# Engineering an antibody Fv against a YolD-like protein

The target was a YolD-like family protein from Paenibacillus.

Target sequence: MTNMLRSQIEYWFNSKTLLTIKILNAKGKEESLHGRIISYEPESNNILFYEDDFKRVDNILLSEILNVETS

Starting Fv: VH: EVQLVESGGGLVQPGGSLRLSCAASGFSINDVFLHWVRQAPGKGLEWVSAIITIIDITYYADSVKGRFTISRDNSKNTLYLQMNSLRAEDTAVYYCARQKAFRAPGSPNSFVWGQGTLVTVSS VL: DIQMTQSPSSLSASVGDRVTITCQASQDIGYYLNWYQQKPGKAPKLLIYDADNLQTGVPSRFSGSGSGTDFTFTISSLQPEDIATYYCQQYLSLPLTFGQGTKVEIK

A model of the two together, with the target as the first chain:
């Protein structure tokens, strides 16, 4: 199951694709993040996601991802 | 143990220059978010500058843009702040701080601070 | 820029008292808020992260609550070693911004 997501994540990381990632956040609420993947750690299922609008870097576990859209 | 140690502070005249250093140990600066934050005597905390080291993007407060430059030397695991055209209002204790990525839950060290170095800008 | 307004600017309380400090953000910051303790001559020390999470090694008398724009920091039973200035700080976006601080003293 996660192998297809991992392959897609790796592609978006390498291509620097602008994404909208919907996650279930630490407080149990849905949160949408808009940015680009700047680091991918396959062994920990972890990405770093840069949101230019906020000038911030998010740590996202693949298990937190509810949906990803290109935009 | 994660540590940050600032150095390079001192007395300087208005219009002068000074370079601050922040030596990091216990972690690599290559993959973190690093900040300079200052505190004028008897005043609150003011963010100055940041670098996202993995993508080498820098940010500055409006009050220091064009005068201050944040940089790093990966081989020395050290962050720098080059301060030019110094003014009396730049007088402060300067802290460096390491921030892990946002949403790194459960980390007891998500923001780690050095002990600061004093910069005094006075005639 | 996100402005952080902290209240009160100072307070005086007795050992054992419950102390409450509030922080208001100029826009919705979700839960992206830290609370720091700073003693004279020392760097800020992180006490509470993500609005309500206690940092490891911090005594359980410290707590935080709130989300969005309104946040509260509480010391359930003030101790002599809690004399310090306390700051809130948002980290939703750069620039990082801090409340002006609350100086806590013992009567």
């Amino acid at each position: 199951m996660t192998n297809m997501l991992r392959s897609q994540i790796e592609y978006w990381f390498n291509s620097k694709t602008l994404l909208t990632i919907k996650i279930l956040n630490a407080k149990g609420k849905e949160e949408s993040l808009h940015g680009r993947i700047i680091s991918y750690e396959p062994e920990s299922n972890n990405i770093l996601f840069y949101e230019d609008d906020f000038k911030r870097v998010d740590n996202i576990l693949l298990s937190e991802i509810l949906n990803v859209e290109t935009s | 143990e994660v540590q940050l140690v600032e150095s390079g502070g001192g007395l300087v005249q208005p219009g002068g220059s000074l370079r601050l250093s922040c030596a990091a140990s216990g972690f690599s600066i290559n993959d973190v978010f690093l900040h300079w934050v200052r505190q004028a005597p008897g005043k609150g905390l003011e963010w100055v500058s940041a670098i996202i080291t993995i993508i080498d993007i820098t940010y500055y407060a409006d009050s220091v843009k064009g005068r201050f430059t944040i940089s790093r030397d990966n081989s020395k695991n050290t962050l720098y702040l080059q301060m030019n055209s110094l003014r009396a209002e730049d007088t402060a204790v300067y802290y460096c701080a390491r921030q892990k990525a946002f949403r790194a839950p459960g980390s007891p060290n998500s923001f780690v601070w050095g002990q600061g170095t004093l910069v005094t800008v006075s005639s | 820029d996100i402005q952080m307004t902290q209240s009160p600017s100072s307070l005086s309380a007795s050992v054992g008292d419950r102390v409450t400090i509030t922080c208001q953000a100029s826009q919705d910051i979700g839960y992206y808020l830290n609370w720091y303790q700073q003693k004279p001559g020392k760097a800020p020390k992180l006490l509470i992260y993500d609005a309500d999470n206690l940092q490891t090694g911090v005594p359980s008398r410290f707590s935080g609550s709130g989300s969005g724009t309104d946040f509260t920091f509480t010391i359930s039973s003030l101790q002599p070693e809690d004399i310090a200035t306390y700051y809130c700080q948002q980290y939703l976006s750069l620039p990082l911004t801090f409340g002006q601080g609350t100086k806590v003293e013992i009567k």

All structures and binding outcomes described here were computed, not measured.

## The light-chain loops

It seemed from the prediction that L:L92->H left affinity for the target far higher. (H: and L: mark the binder's heavy and light chains, each numbered sequentially; target residues have no prefix.) Like leucine, histidine lay against F54 and made a backbone hydrogen bond to R56, so these contacts did not explain the gain. This mutant became the incumbent, the best design so far and the parent of subsequent mutants until displaced.

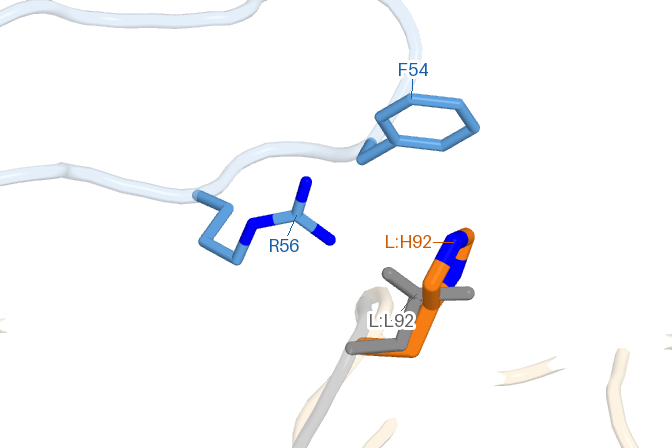
L:L92->H, with the old side chain in gray, the new one in orange, and target residues F54 and R56 in blue. These views use one predicted model apiece and draw its polar contacts as dashes; a bond that most other predictions lack is treated as absent in the text.

With L:Y31->D + L:Y32->S in place, predicted binding was far weaker than for the incumbent. Aspartate traded the ring's packing against N25 and K27 for a salt bridge to K27, while serine gave up both a hydrogen bond to E31 and contact with R56. The charge pair was apparently poor compensation for the tyrosines.

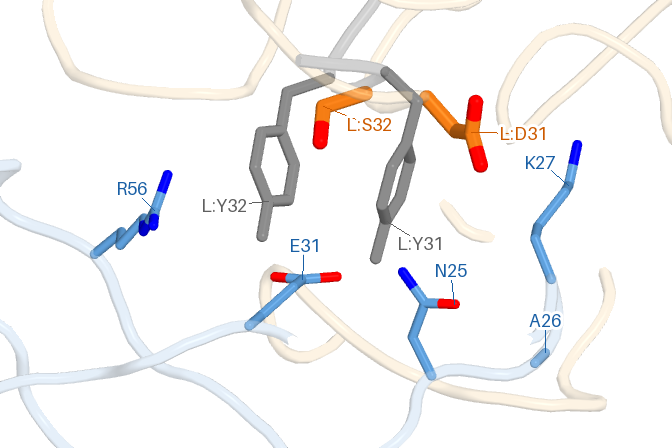
L:Y31->D + L:Y32->S beside target residues N25, K27, E31 and R56.

## CDR-H3 and the strand around N59

H:R103->L + L:D52->E counted as a loser for predicted binding. Leucine, like arginine, only grazed N59, and glutamate retained the salt bridge to K27. Nearby, however, L:D50 lost its backbone hydrogen bond to K27, which may have contributed to the decline.

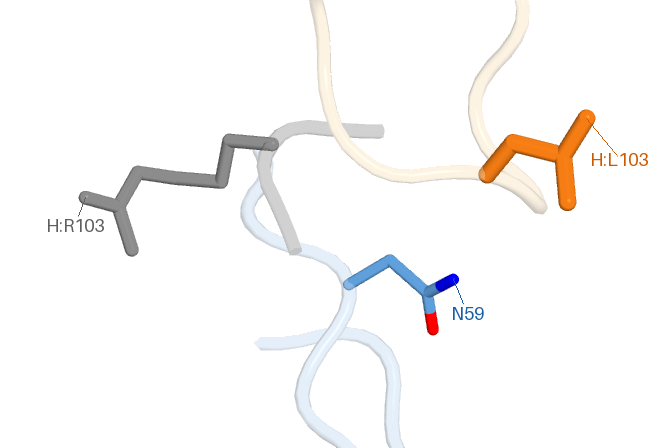
H:R103->L near target N59, with the old binder superimposed on the new pose.

Once H:F102->S + H:R103->G was made, the modelled interaction was strengthened. In the incumbent, H:F102 merely brushed N59. Serine recovered the backbone-to-backbone hydrogen bonds with V57 and N59 seen in the starting design and added a hydrogen bond to D58. Glycine scarcely reached the target, but H:A101 gained packing against D58 and N59. Smaller residues plausibly let the loop settle along the strand, and both were carried forward.

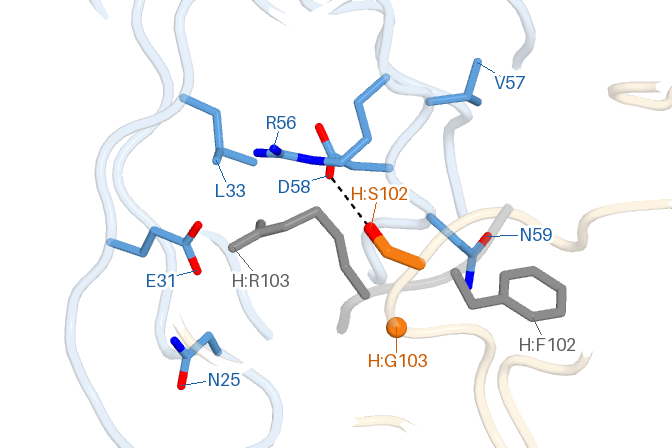
H:F102->S + H:R103->G beside target residues R56, V57, D58 and N59.

The H:S102->L + L:L94->M mutant probably bound worse, according to the prediction. Leucine reached L48 but forfeited serine's hydrogen bonds, and H:A101 lost its new packing. Methionine kept the backbone pairing with F54 and the contact with K55, making the disturbed heavy-chain loop the likelier cause.

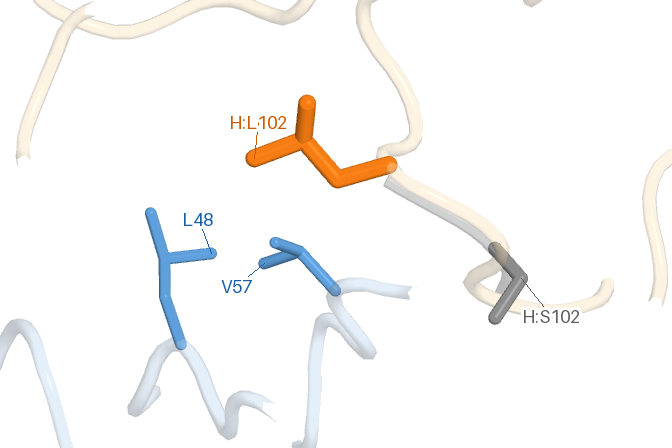
H:S102->L near target L48 and V57, with the old binder superimposed on the new pose.

## The loops around R56 and I38

It appeared that L:Y31->W + L:Y32->E left computed affinity much lower. Tryptophan still rested on K27 but no longer on N25. Glutamate formed a salt bridge with R56 in place of tyrosine's packing there and its hydrogen bond to E31. A carboxylate may have been ill suited to a site so near the acidic E31 and D58.

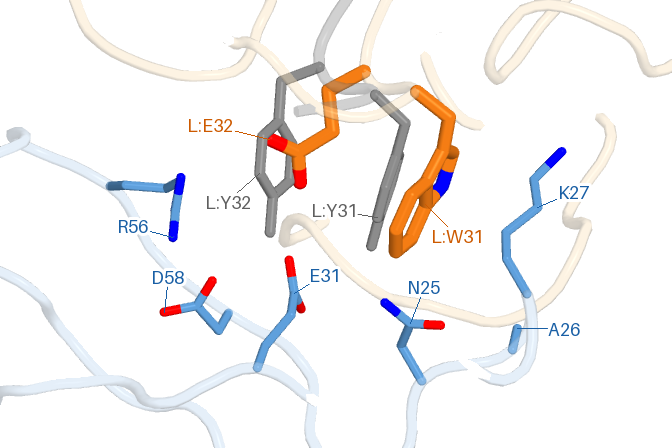
L:Y31->W + L:Y32->E among target residues N25, K27, E31, R56 and D58.

With L:Y32->D + L:S93->W in place, binding was expected to be far weaker than for the incumbent. The original residues had engaged E31, R56 and F54. The mutant could not be placed reliably on the target, so no new contacts could be interpreted.

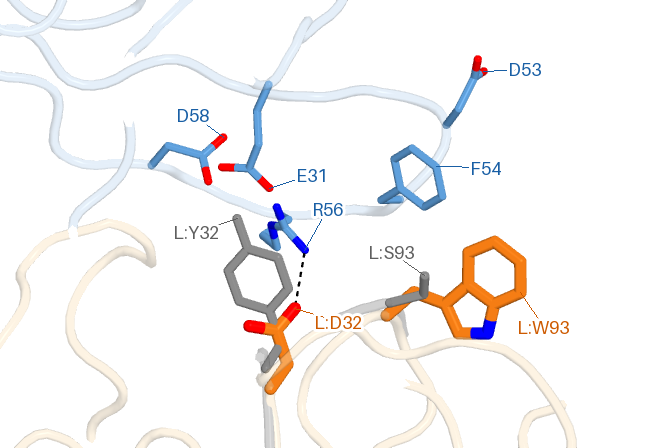
L:Y32->D + L:S93->W with target residues E31, F54 and R56.

H:S102->P + L:S93->A could be called neutral for predicted binding, and the incumbent stayed. Proline, which lacks both an amide hydrogen and a hydroxyl, kept the backbone bond with N59 but lost the bonds to V57 and D58. Alanine still met F54, and L:Y32 gained a hydrogen bond to R56 that may have offset the losses.

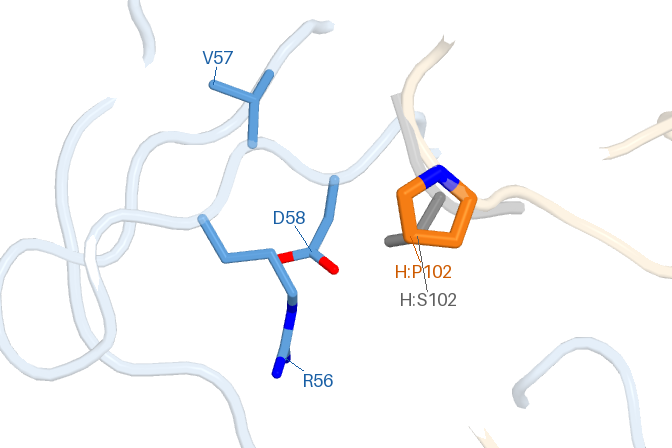
H:S102->P beside target residues R56, V57 and D58.

Once H:I54->T + L:S93->G was introduced, the computed interaction was undermined. Threonine maintained contact with I38, though it offered less nonpolar surface than isoleucine, and glycine retained little of serine's contact with F54. Poorer cover of either hydrophobic residue could have been responsible.

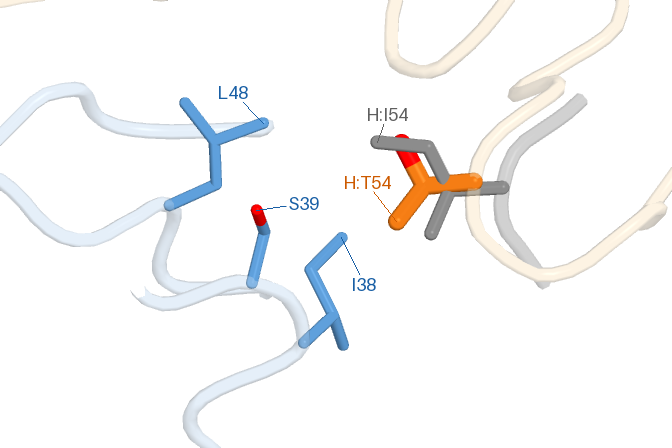
H:I54->T near target residues I38, S39 and L48.

## CDR-L1 and the K27 loop

The L:Y31->L + L:L94->W mutant probably bound far worse, as modelled. The substitutions replaced the ring facing N25 and K27 and enlarged the residue beside F54 and K55. No trustworthy arrangement of the complex emerged, leaving the cause open.

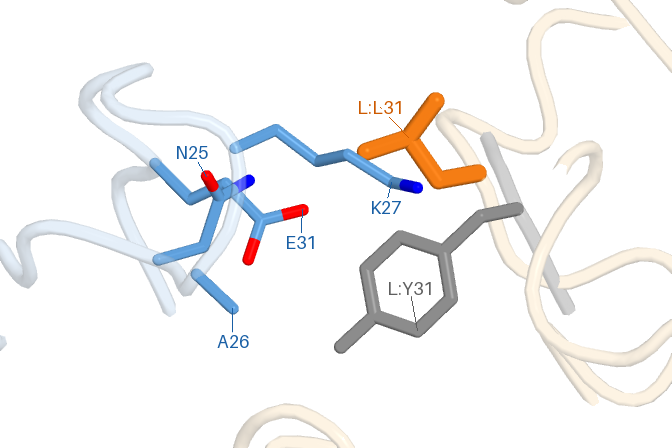
L:Y31->L with target residues N25, A26, K27 and E31.

It seemed that L:Y31->G alone left predicted affinity far lower. Glycine made no lasting contact where tyrosine had covered N25 and K27, and H:A101 lost touch with D58. This single substitution isolated the value of L:Y31, which probably lay in its packing, although glycine may also have loosened the loop.

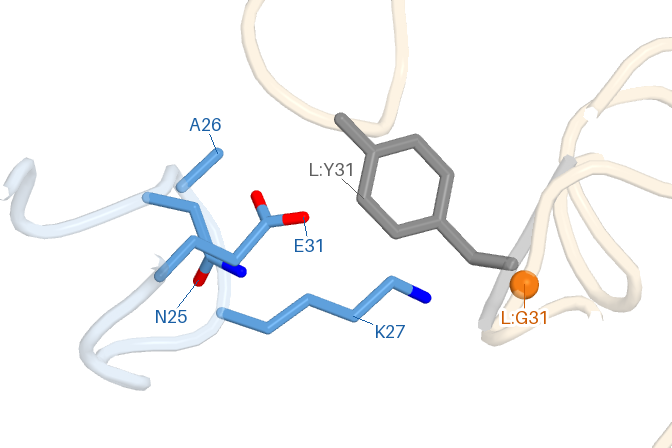
L:Y31->G beside target residues N25, A26, K27 and E31.

With L:Y31->R in place, modelled binding was weaker than for the incumbent. Arginine lay against K27 but missed N25 and brought like charges together. The hydrogen bonds from L:Y32 to E31 and L:D50 to K27 disappeared, as did the contact of H:A101 with D58. The remaining packing may explain why arginine cost less than glycine.

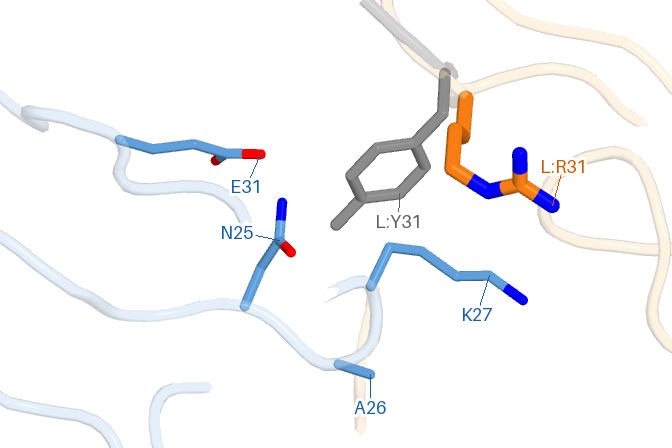
L:Y31->R beside target residues N25, A26, K27 and E31.

## CDR-H2 and the Y50 patch

H:I57->K + H:G106->N counted as a winner for predicted binding. Isoleucine had made no consistent contact, whereas lysine reached Y50, whose aromatic ring could suit a long, positively charged side chain. Position H:106 had no stable target contact before or after, and H:A101 lost its packing against D58. Lysine offered the more visible explanation, but neither substitution was tested alone. Both entered the incumbent.

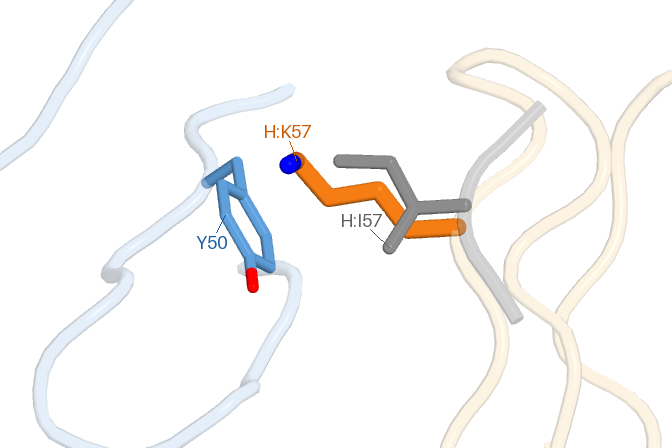
H:I57->K beside target Y50.

Once H:I55->W + H:A101->G was made, the predicted interaction was severely undermined. Tryptophan kept I38 and Y50 and also reached K16 and R36, while H:D31 gained contact with S39 and H:I54 with F13. Glycine, however, only skimmed the strand on which alanine had rested, and packing was lost between H:I52 and V57, H:K57 and Y50, and H:S102 and R56. Gains at the rim apparently could not repay a looser centre.

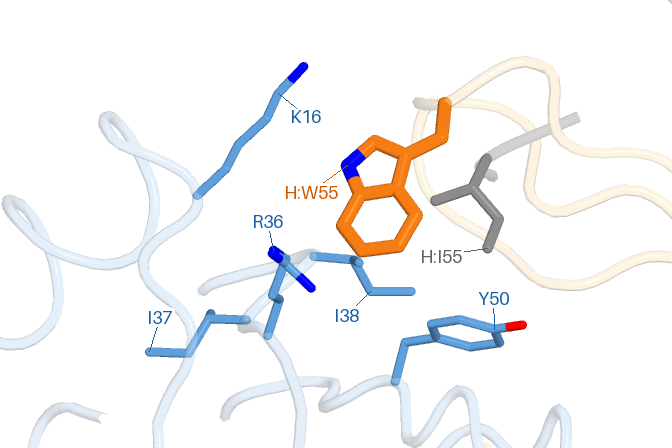
H:I55->W among target residues K16, R36, I38 and Y50.

## CDR-L3 and the F54 to R56 segment

The L:Y32->E + L:H92->Q mutant probably bound far worse, by the computed estimate. Glutamate again exchanged tyrosine's packing and its bond to E31 for a salt bridge with R56. Glutamine preserved the F54 contact and the backbone bond to R56, but lacked a further hydrogen bond that histidine made to R56 in this incumbent. Either change around the arginine could have mattered.

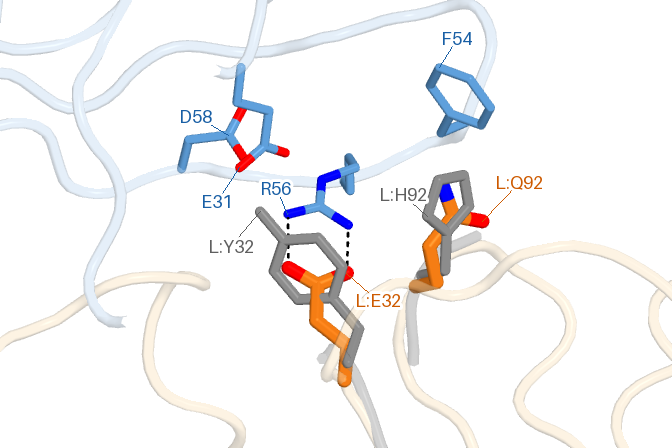
L:Y32->E + L:H92->Q with target residues E31, F54, R56 and D58.

It appeared that L:Y32->K + L:L94->Y left expected affinity much lower. Lysine might have been repelled by R56, and tyrosine might have crowded the site where leucine met F54 and K55, but the modelled complex was too uncertain to confirm either idea.

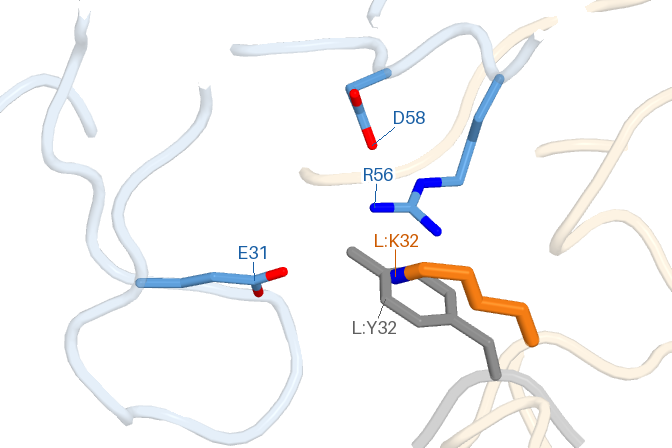
L:Y32->K with target residues E31, R56 and D58.

With H:S102->N + L:L94->W in place, predicted binding was far weaker than for the incumbent. Asparagine kept serine's contacts with R56, V57 and N59, and tryptophan kept leucine's with F54 and K55. Only the packing of H:A104 against N59 was lost, which hardly explained so large a decline.

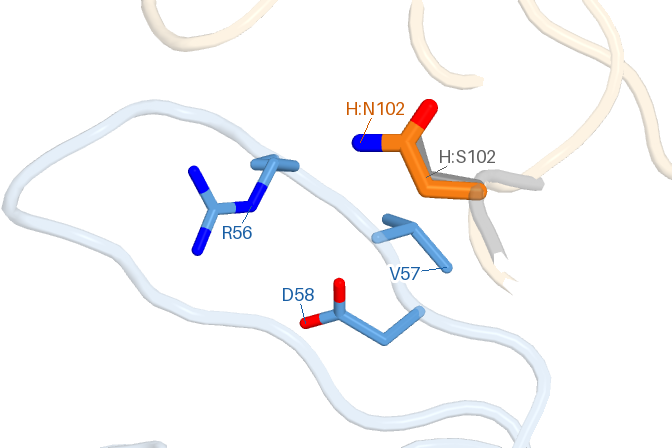
H:S102->N beside target residues R56, V57 and D58.

## The interface as a whole

The best design carried L:L92->H + H:F102->S + H:R103->G + H:I57->K + H:G106->N. It was predicted to bind far better than the starting Fv, through a confidently modelled interface.

Final Fv: VH: EVQLVESGGGLVQPGGSLRLSCAASGFSINDVFLHWVRQAPGKGLEWVSAIITIIDKTYYADSVKGRFTISRDNSKNTLYLQMNSLRAEDTAVYYCARQKASGAPNSPNSFVWGQGTLVTVSS VL: DIQMTQSPSSLSASVGDRVTITCQASQDIGYYLNWYQQKPGKAPKLLIYDADNLQTGVPSRFSGSGSGTDFTFTISSLQPEDIATYYCQQYHSLPLTFGQGTKVEIK

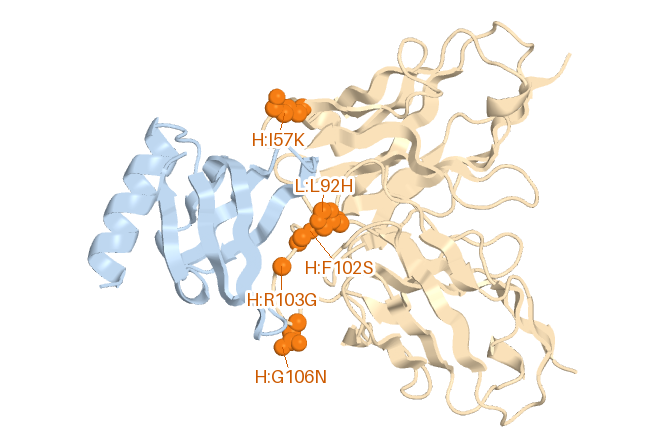
The final complex, with the target in pale blue, the binder in pale orange and side chains that differ from the start as orange spheres.

The predictions favored a binder that paired its backbone with the target's, through L:L94 at F54 and H:S102 at V57 and N59. Compact residues suited H:102 and H:103, with alanine retained at H:101. CDR-H2 covered I38, Y50 and V57 with isoleucines at H:52, H:54 and H:55, joined at Y50 by H:K57 and H:Y59. On the light chain, the clearest preferences were histidine at L:92, against F54 and R56, and tyrosine at L:31, against N25 and K27. L:Y32 bridged E31 and R56, while L:D50 and L:D52 held K27.

The predictions disfavored trading either CDR-L1 tyrosine for a small or charged residue, even when a salt bridge resulted. They also disfavored aromatic residues at L:94, leucine at H:102, and tryptophan at H:55 combined with glycine at H:101. Except at L:31, these cautions rested on paired substitutions and were less certain for any single position.